Interviewer: A lone tryptophan stands out in this helical site on a bacterial hemerythrin-like domain-containing protein, our target.

The target sequence is: MAIIWTQDLNTGIDIIDKQHVQIVDYINQLDGERDRKAIGSILENLIDYTLSHFSFEESLAEDAGYKLLNPHKKVHEMFIQKVNEYKHRFDSGEEVADEIEKLLTSWLVNHIKRDDADYAPTVKAHLSGQNKGGWLARSLKKFFG

The starting minibinder, 84 residues long, is: QRESYRKMKRMLNFLKFFLLFLAYELLRAMARRRRRRDDDDDDDDDDDDASADDDVARAAAQYRIALAMYLRYKRRFMRRLRAQ

Predicted complex (target, then binder):
Amino acid sequence: MAIIWTQDLNTGIDIIDKQHVQIVDYINQLDGERDRKAIGSILENLIDYTLSHFSFEESLAEDAGYKLLNPHKKVHEMFIQKVNEYKHRFDSGEEVADEIEKLLTSWLVNHIKRDDADYAPTVKAHLSGQNKGGWLARSLKKFFG
Amino acid sequence: QRESYRKMKRMLNFLKFFLLFLAYELLRAMARRRRRRDDDDDDDDDDDDASADDDVARAAAQYRIALAMYLRYKRRFMRRLRAQ
């Protein structure tokens, strides 16, 4: 069943909300899809996008000084572990697309409403502040070290 | 080999996210400068006006750096895609 975007999924952080909408779009592409090549491509794109999203989200929350960052990272790690288990089952030939779609739908909606909503006030307050230059320098170091 | 390609794809996504974030920051800096210019009162502080122009210049420079990095990395990624 496709995810319907609702206002209560918006964190109020434009870039994060756009990323969440894109993840929802990947999940909805699985709905009713039966071609294994298409399913594999959707899963690969979804996994890679979500890992990039988690990295960006964690970097932003870290820069904002979010105090529960480490527990939040653990939630991301456990989810990725579960998704990787499903990807392995899929690569082994198992028909798991409907099961994966249900897992992703339930997990993502709950994660956004609970865990992402928790950091949102801290990040929004930080983005309203005027001194963000250190985050740019740190992010550039990560890529070019 | 496949894992290296996937890692590059994820880094490209991250750079795109970072680039979009800096675009938003630039737009915010420009909006703040516009409001100060539109606020034409007797409380005209030259230091405040110079600071707003500096903020826009800084945000624009950061965006240009991120854009160059993104385009460079994207070209590398597309070369790997063709070799696939």

How do they meet?

Designer: The binder's first helix runs from the target's acidic E44 and D48, across F56, to that tryptophan, W135. Every structure and effect here comes from comparing computed predictions, not from measurement. Each design makes replacements in the template, meaning the best binder so far.

Interviewer: If L to T were made at position 20, would the binder lose grip?

Designer: No, its predicted grip tightens. On the first helix, leucine touches the target's I15; threonine reaches both I15 and K18, and the binder's F21 also gains I15. A smaller, polar group may suit a spot beside lysine. This becomes the template.

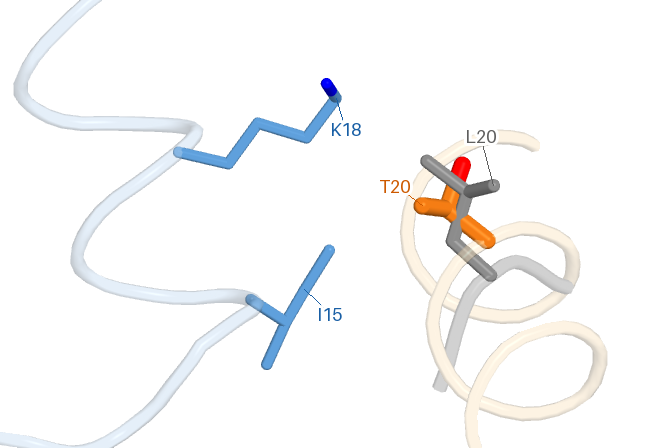
L to T at position 20, with the old side chain gray, the new one orange and target I15 and K18 blue. In every panel, a dashed line is a polar contact in that particular model; the description keeps to bonds found in a majority of the models.

Interviewer: My colleague thinks F to M at position 18 binds more poorly. Your opinion?

Designer: No, predicted binding is comparable. Phenylalanine lies against the target's F56, W135, L136 and S139. Methionine keeps W135 and L136, while the binder's F21 shifts from target I15 to F56, perhaps compensating. The template keeps phenylalanine.

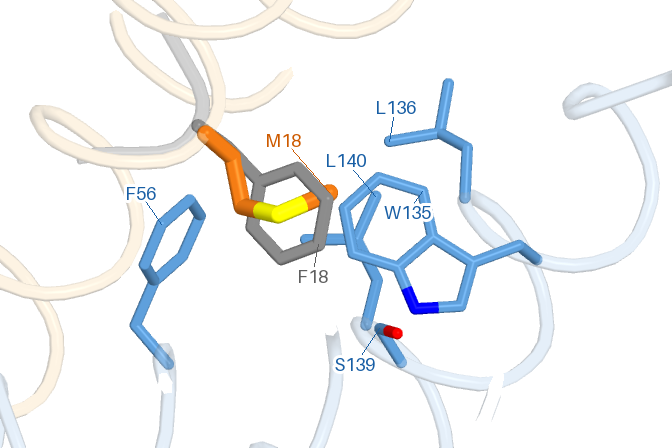
F to M at position 18, with target F56, W135, L136, S139 and L140.

Interviewer: Would L to A at position 22 be a step backward?

Designer: Yes, modelled binding worsens. Leucine rests on the target's L136. With alanine the binder sits differently, and this residue only grazes target I15. The larger hydrophobic side chain probably helps position the helix, and it stays.

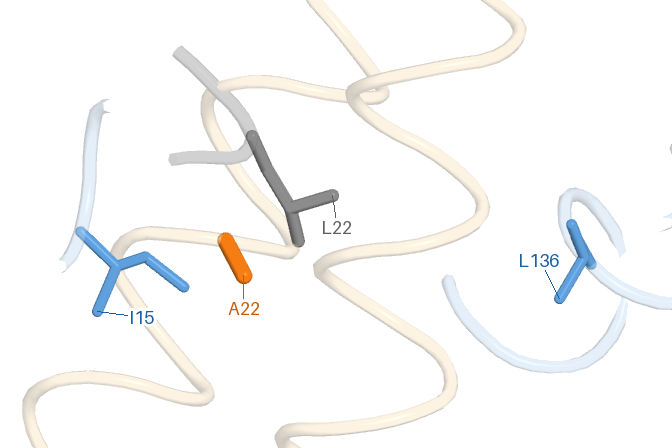
L to A at position 22, with target I15 and L136.

Interviewer: F to Y at position 17: good idea or bad?

Designer: Bad idea; predicted binding drops sharply. Phenylalanine nestles among the target's Q19, Y49, S52, H53 and F56, whereas the tyrosine design cannot be placed reliably. The pocket may lack room or a partner for the added hydroxyl. The template stands.

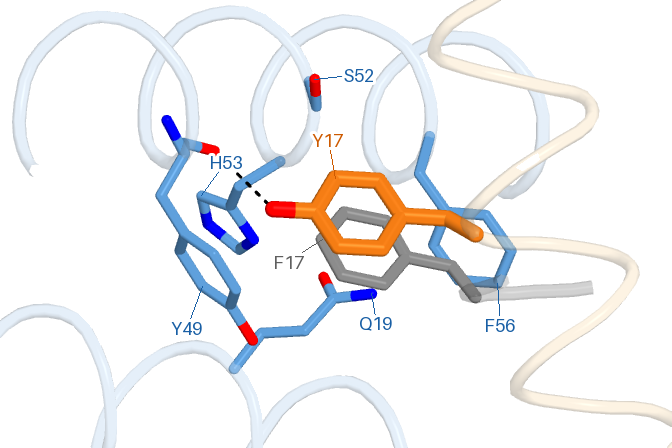
F to Y at position 17, with target Q19, Y49, S52, H53 and F56.

Interviewer: F to N at position 14 would impair recognition. True?

Designer: True, predicted recognition suffers greatly. Phenylalanine covers the target's S55, F56 and F143, and with asparagine no dependable arrangement emerges. A small amide presumably cannot replace a ring between two aromatic neighbours. The replacement is dropped.

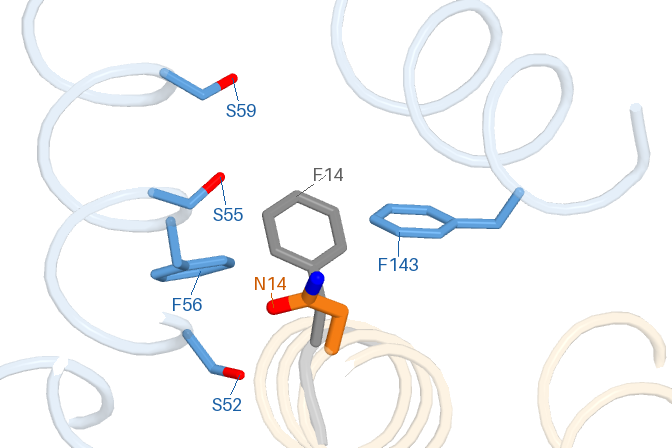
F to N at position 14, with target S55, F56 and F143.

Interviewer: If F to I at position 18 were the only difference, would binding remain the same?

Designer: No, it is predicted to fall steeply. The ring spans the target's F56, W135, L136 and S139; with isoleucine, the binder's placement becomes uncertain. Its shape may fit this template poorly, but there are no reliable contacts to show why. Phenylalanine stays.

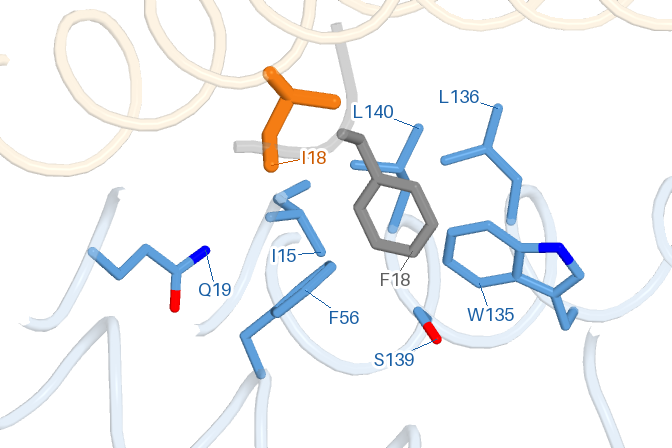
F to I at position 18, with target F56, W135, L136 and S139.

Interviewer: With F to Y at position 14, would the binder lose its hold?

Designer: No, its modelled hold tightens. Tyrosine keeps the target's S55, F56 and F143, adds L140 and hydrogen-bonds to S139. Keeping the ring while giving its hydroxyl a partner seems to outweigh the contact lost between binder N13 and target S52. The template now carries T20 and Y14.

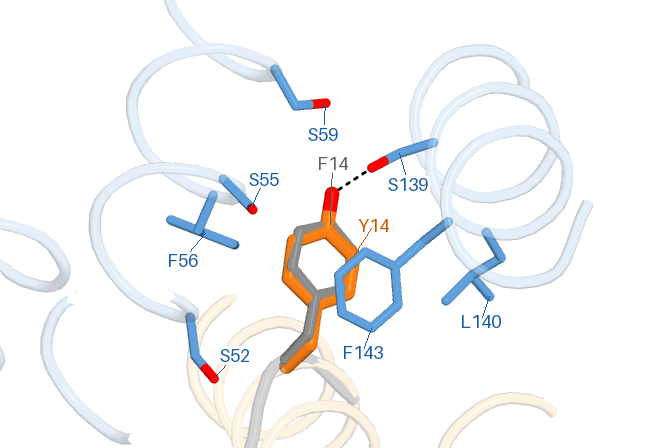
F to Y at position 14, with target S55, F56, S139, L140 and F143.

Interviewer: Is my colleague right that Y to L at position 14 binds more poorly?

Designer: Yes, far more poorly in the prediction. Leucine offers neither the ring against the target's F56 and F143 nor the hydroxyl for S139, and no convincing complex forms. Hydrophobicity alone appears insufficient here, and tyrosine stays.

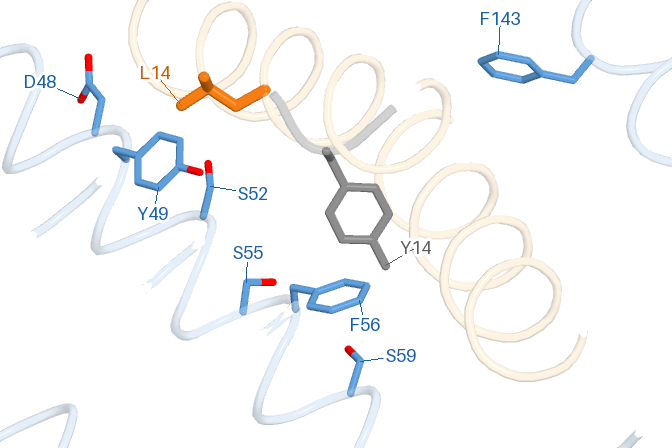
Y to L at position 14, with target S55, F56 and F143.

Interviewer: Would D to Y at position 55 set the binder back?

Designer: Yes, computed binding worsens. Neither residue at this second-helix position touches the target consistently. Elsewhere, binder Y14 loses target L140 and binder T20 loses target K18, so the effect may be indirect, though its route is unclear. The template is unchanged.

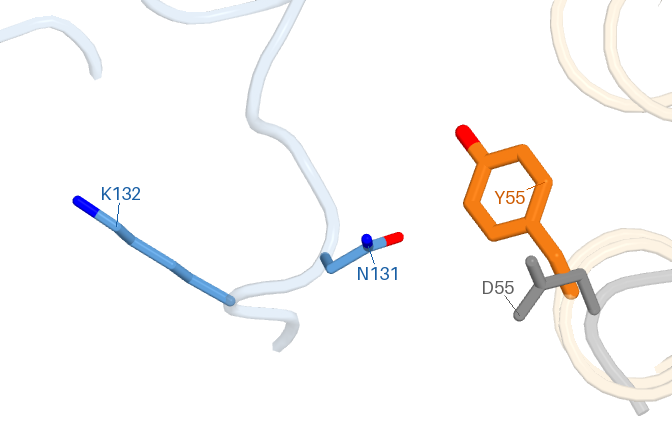
D to Y at position 55, with target N131 and K132.

Interviewer: R to L at position 2, M to L at 11 and R to F at 58: good idea or bad?

Designer: Bad idea; expected binding drops. Position 2 gives up its salt bridge to the target's E44. Leucine at 11 keeps methionine's contacts with target F143 and F144, and position 58 has no lasting contact either way. No single replacement can be blamed, and none is kept.

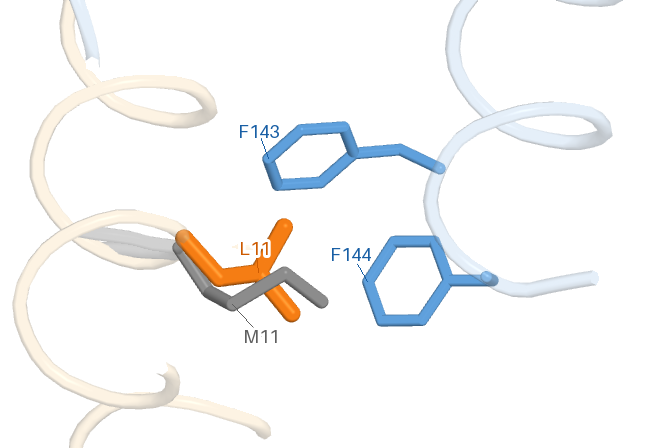
M to L at position 11, with target F143 and F144.

Interviewer: R to H at position 2 would impair recognition. True?

Designer: Not true; predicted recognition stays steady. The salt bridge to target E44 disappears and binder Y14 loses target L140, but binder E25 pairs with target K132 and binder N13 regains target S52. That first bridge looks dispensable, though the template retains arginine.

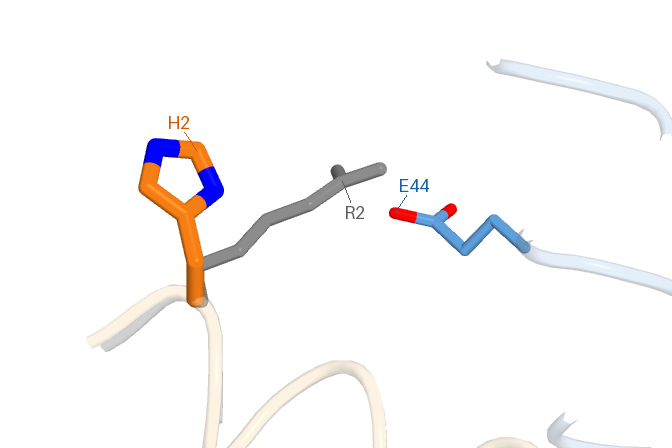
R to H at position 2, with target E44.

Interviewer: With R to K at position 6, L to M at 15 and R to E at 58, would binding remain the same?

Designer: No, modelled binding decreases greatly. Arginine at 6 bridges the target's E44 and D48, while lysine, despite its charge, holds neither. The binder's R2 and K9 also lose E44. Position 15 still touches target F144, and 58 remains out of contact. The weakened charge network is a plausible cause, but it is not isolated. All three are dropped.

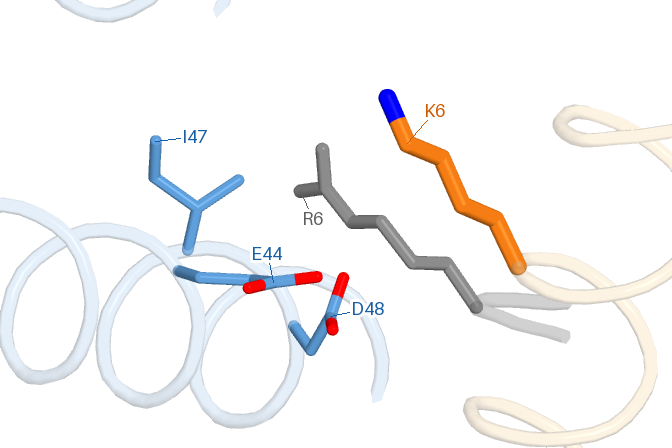
R to K at position 6, with target E44, I47 and D48.

Interviewer: Would R to Y at position 28 loosen the binder's grip?

Designer: No, its predicted grip stays about the same. A salt bridge to the target's D14 becomes a hydrogen bond to the same residue, suggesting that either polar link serves at this end of the interface. Arginine stays.

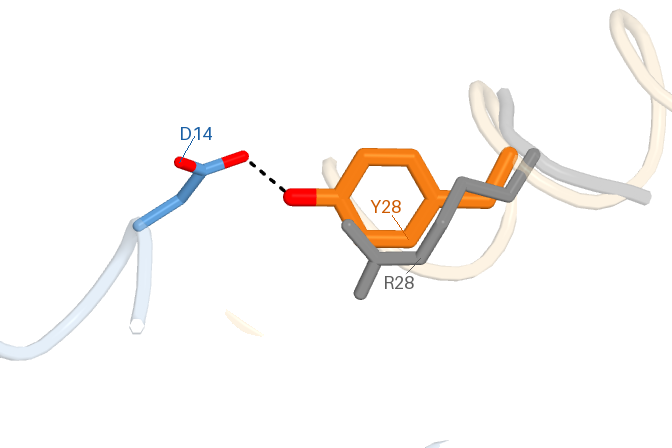
R to Y at position 28, with target D14.

Interviewer: My colleague expects M to N at position 11 to bind more poorly. Do you agree?

Designer: Yes, the prediction sides with your colleague. Methionine reaches the target's F143 and F144, the shorter asparagine only F143. The binder's K9 also loses its salt bridges to target E44 and D48. Gains elsewhere, including a hydrogen bond from binder Y14 to target S59, apparently fail to compensate. The template stands.

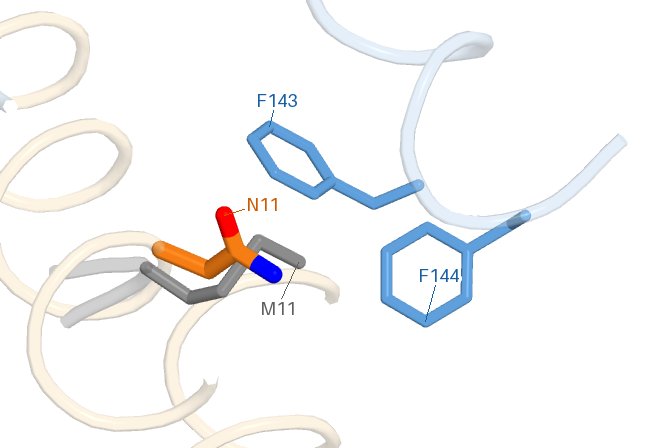
M to N at position 11, with target F143 and F144.

Interviewer: Would R to T at position 10, F to G at 17 and Q to R at 62 be a step backward?

Designer: Yes, predicted binding worsens severely, leaving no trustworthy placement. In the template, R10 meets the target's D48, L51 and S52, F17 fills the pocket by target Y49 and H53, and Q62 merely brushes target K132 and G133. Glycine could empty that pocket and weaken the helix, and threonine cannot form a salt bridge, but their shares are unknown. None carries forward.

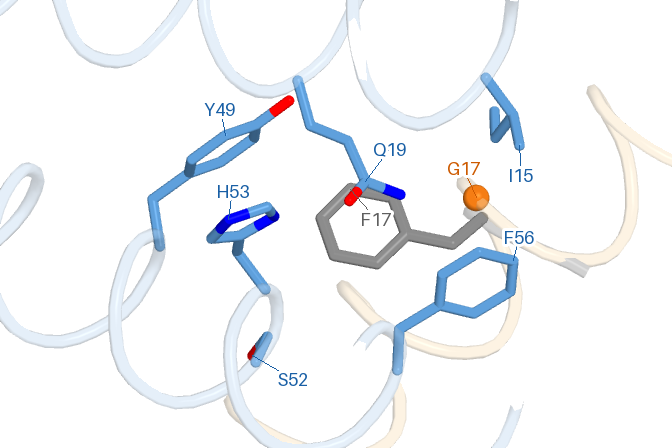
F to G at position 17, laid onto the earlier design's pose, with target Q19, Y49, S52, H53 and F56.

Interviewer: Y to I at position 5, M to Q at 11 and F to M at 17: good idea or bad?

Designer: Good idea, predicted affinity rises. Methionine at 17 keeps the target's Q19, Y49, S52, H53 and F56, perhaps by flexing to fit. Glutamine at 11 retains target F143 but loses F144, position 5 has no stable contact before or after, and binder F21 gains target F56. The credit belongs to the group, and all three enter the template.

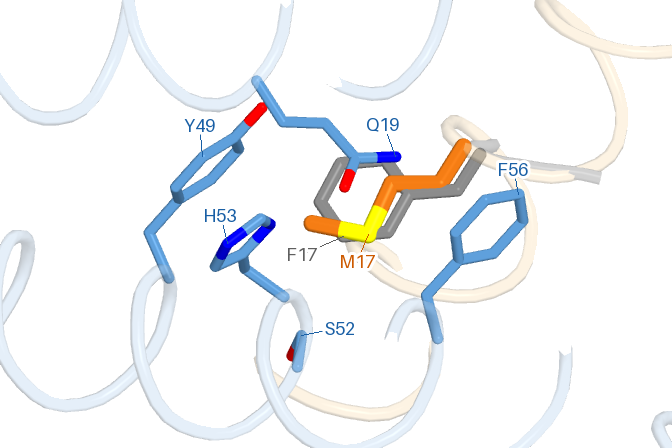
F to M at position 17, with target Q19, Y49, S52, H53 and F56.

Interviewer: F to V at position 18 would impair recognition. True?

Designer: Not true; computed recognition holds steady. Valine keeps the target's F56 but loses W135, L136 and S139. The contacts do not explain why it is tolerated when the similar isoleucine fares so badly, although the templates differ. Phenylalanine stays.

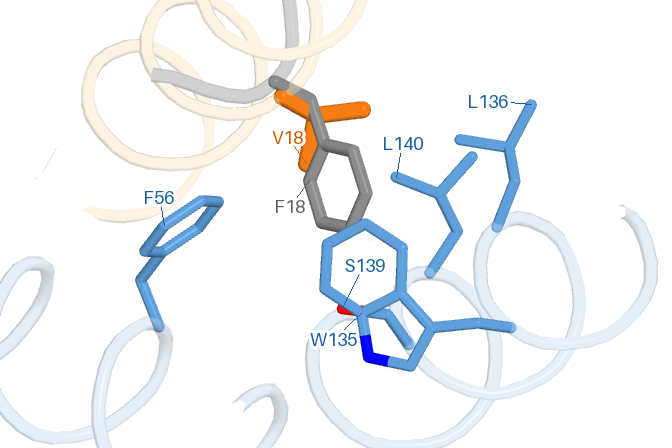
F to V at position 18, with target F56, W135, L136, S139 and L140.

Interviewer: If R to E at position 6, K to F at 9 and Y to F at 14 were the only differences, would binding remain the same?

Designer: No, it is expected to decrease sharply. Glutamate at 6 loses the bridges to the target's E44 and D48, which probably repel it. Phenylalanine at 9 still touches target D48 but loses the hydrogen bond to N45. At 14, the ring stays in place without its hydrogen bond to target S139. These losses cannot be separated, and the template stands.

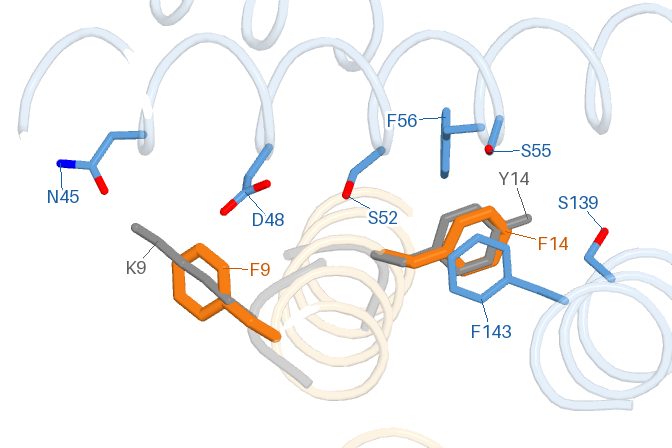
Y to F at position 14 and K to F at position 9, with target N45, D48, F56, S139 and F143.

Interviewer: Which design is best overall?

Designer: The one carrying I5, Q11, Y14, M17 and T20, which is predicted to bind far better than the start, with a confidently modelled interface.

Its sequence is: QRESIRKMKRQLNYLKMFLTFLAYELLRAMARRRRRRDDDDDDDDDDDDASADDDVARAAAQYRIALAMYLRYKRRFMRRLRAQ

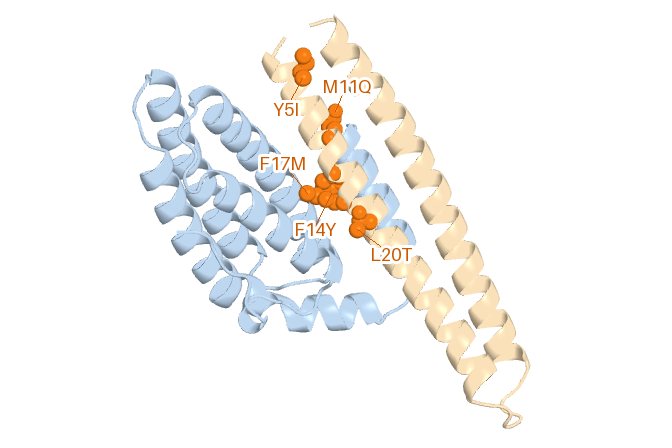
The whole final complex, with the target pale blue, the binder pale orange and side chains that differ from the start as orange spheres.

Interviewer: What does this target want from a binder?

Designer: The predictions favor one helix carrying most of the interface. At its centre, they favor an aromatic ring at binder position 14, preferably tyrosine, which can hydrogen-bond to target S139, and methionine or phenylalanine at 17. The binder's F18, F21 and L22 cover the hydrophobic patch around target W135 and L136, and threonine suits position 20. Toward the helix's start, R6, K9 and R10 meet the acidic patch around target E44 and D48, while the outer positions, 2 and 28, allow some variation.

The predictions argue against asparagine or leucine at 14, tyrosine at 17, alanine at 22, asparagine at 11 and tyrosine at 55. Position 18 needs care, accepting methionine and valine in their respective templates but not isoleucine. Designs that replace R6 or R10 fare far worse, though always alongside other replacements, so keeping those arginines is the cautious reading.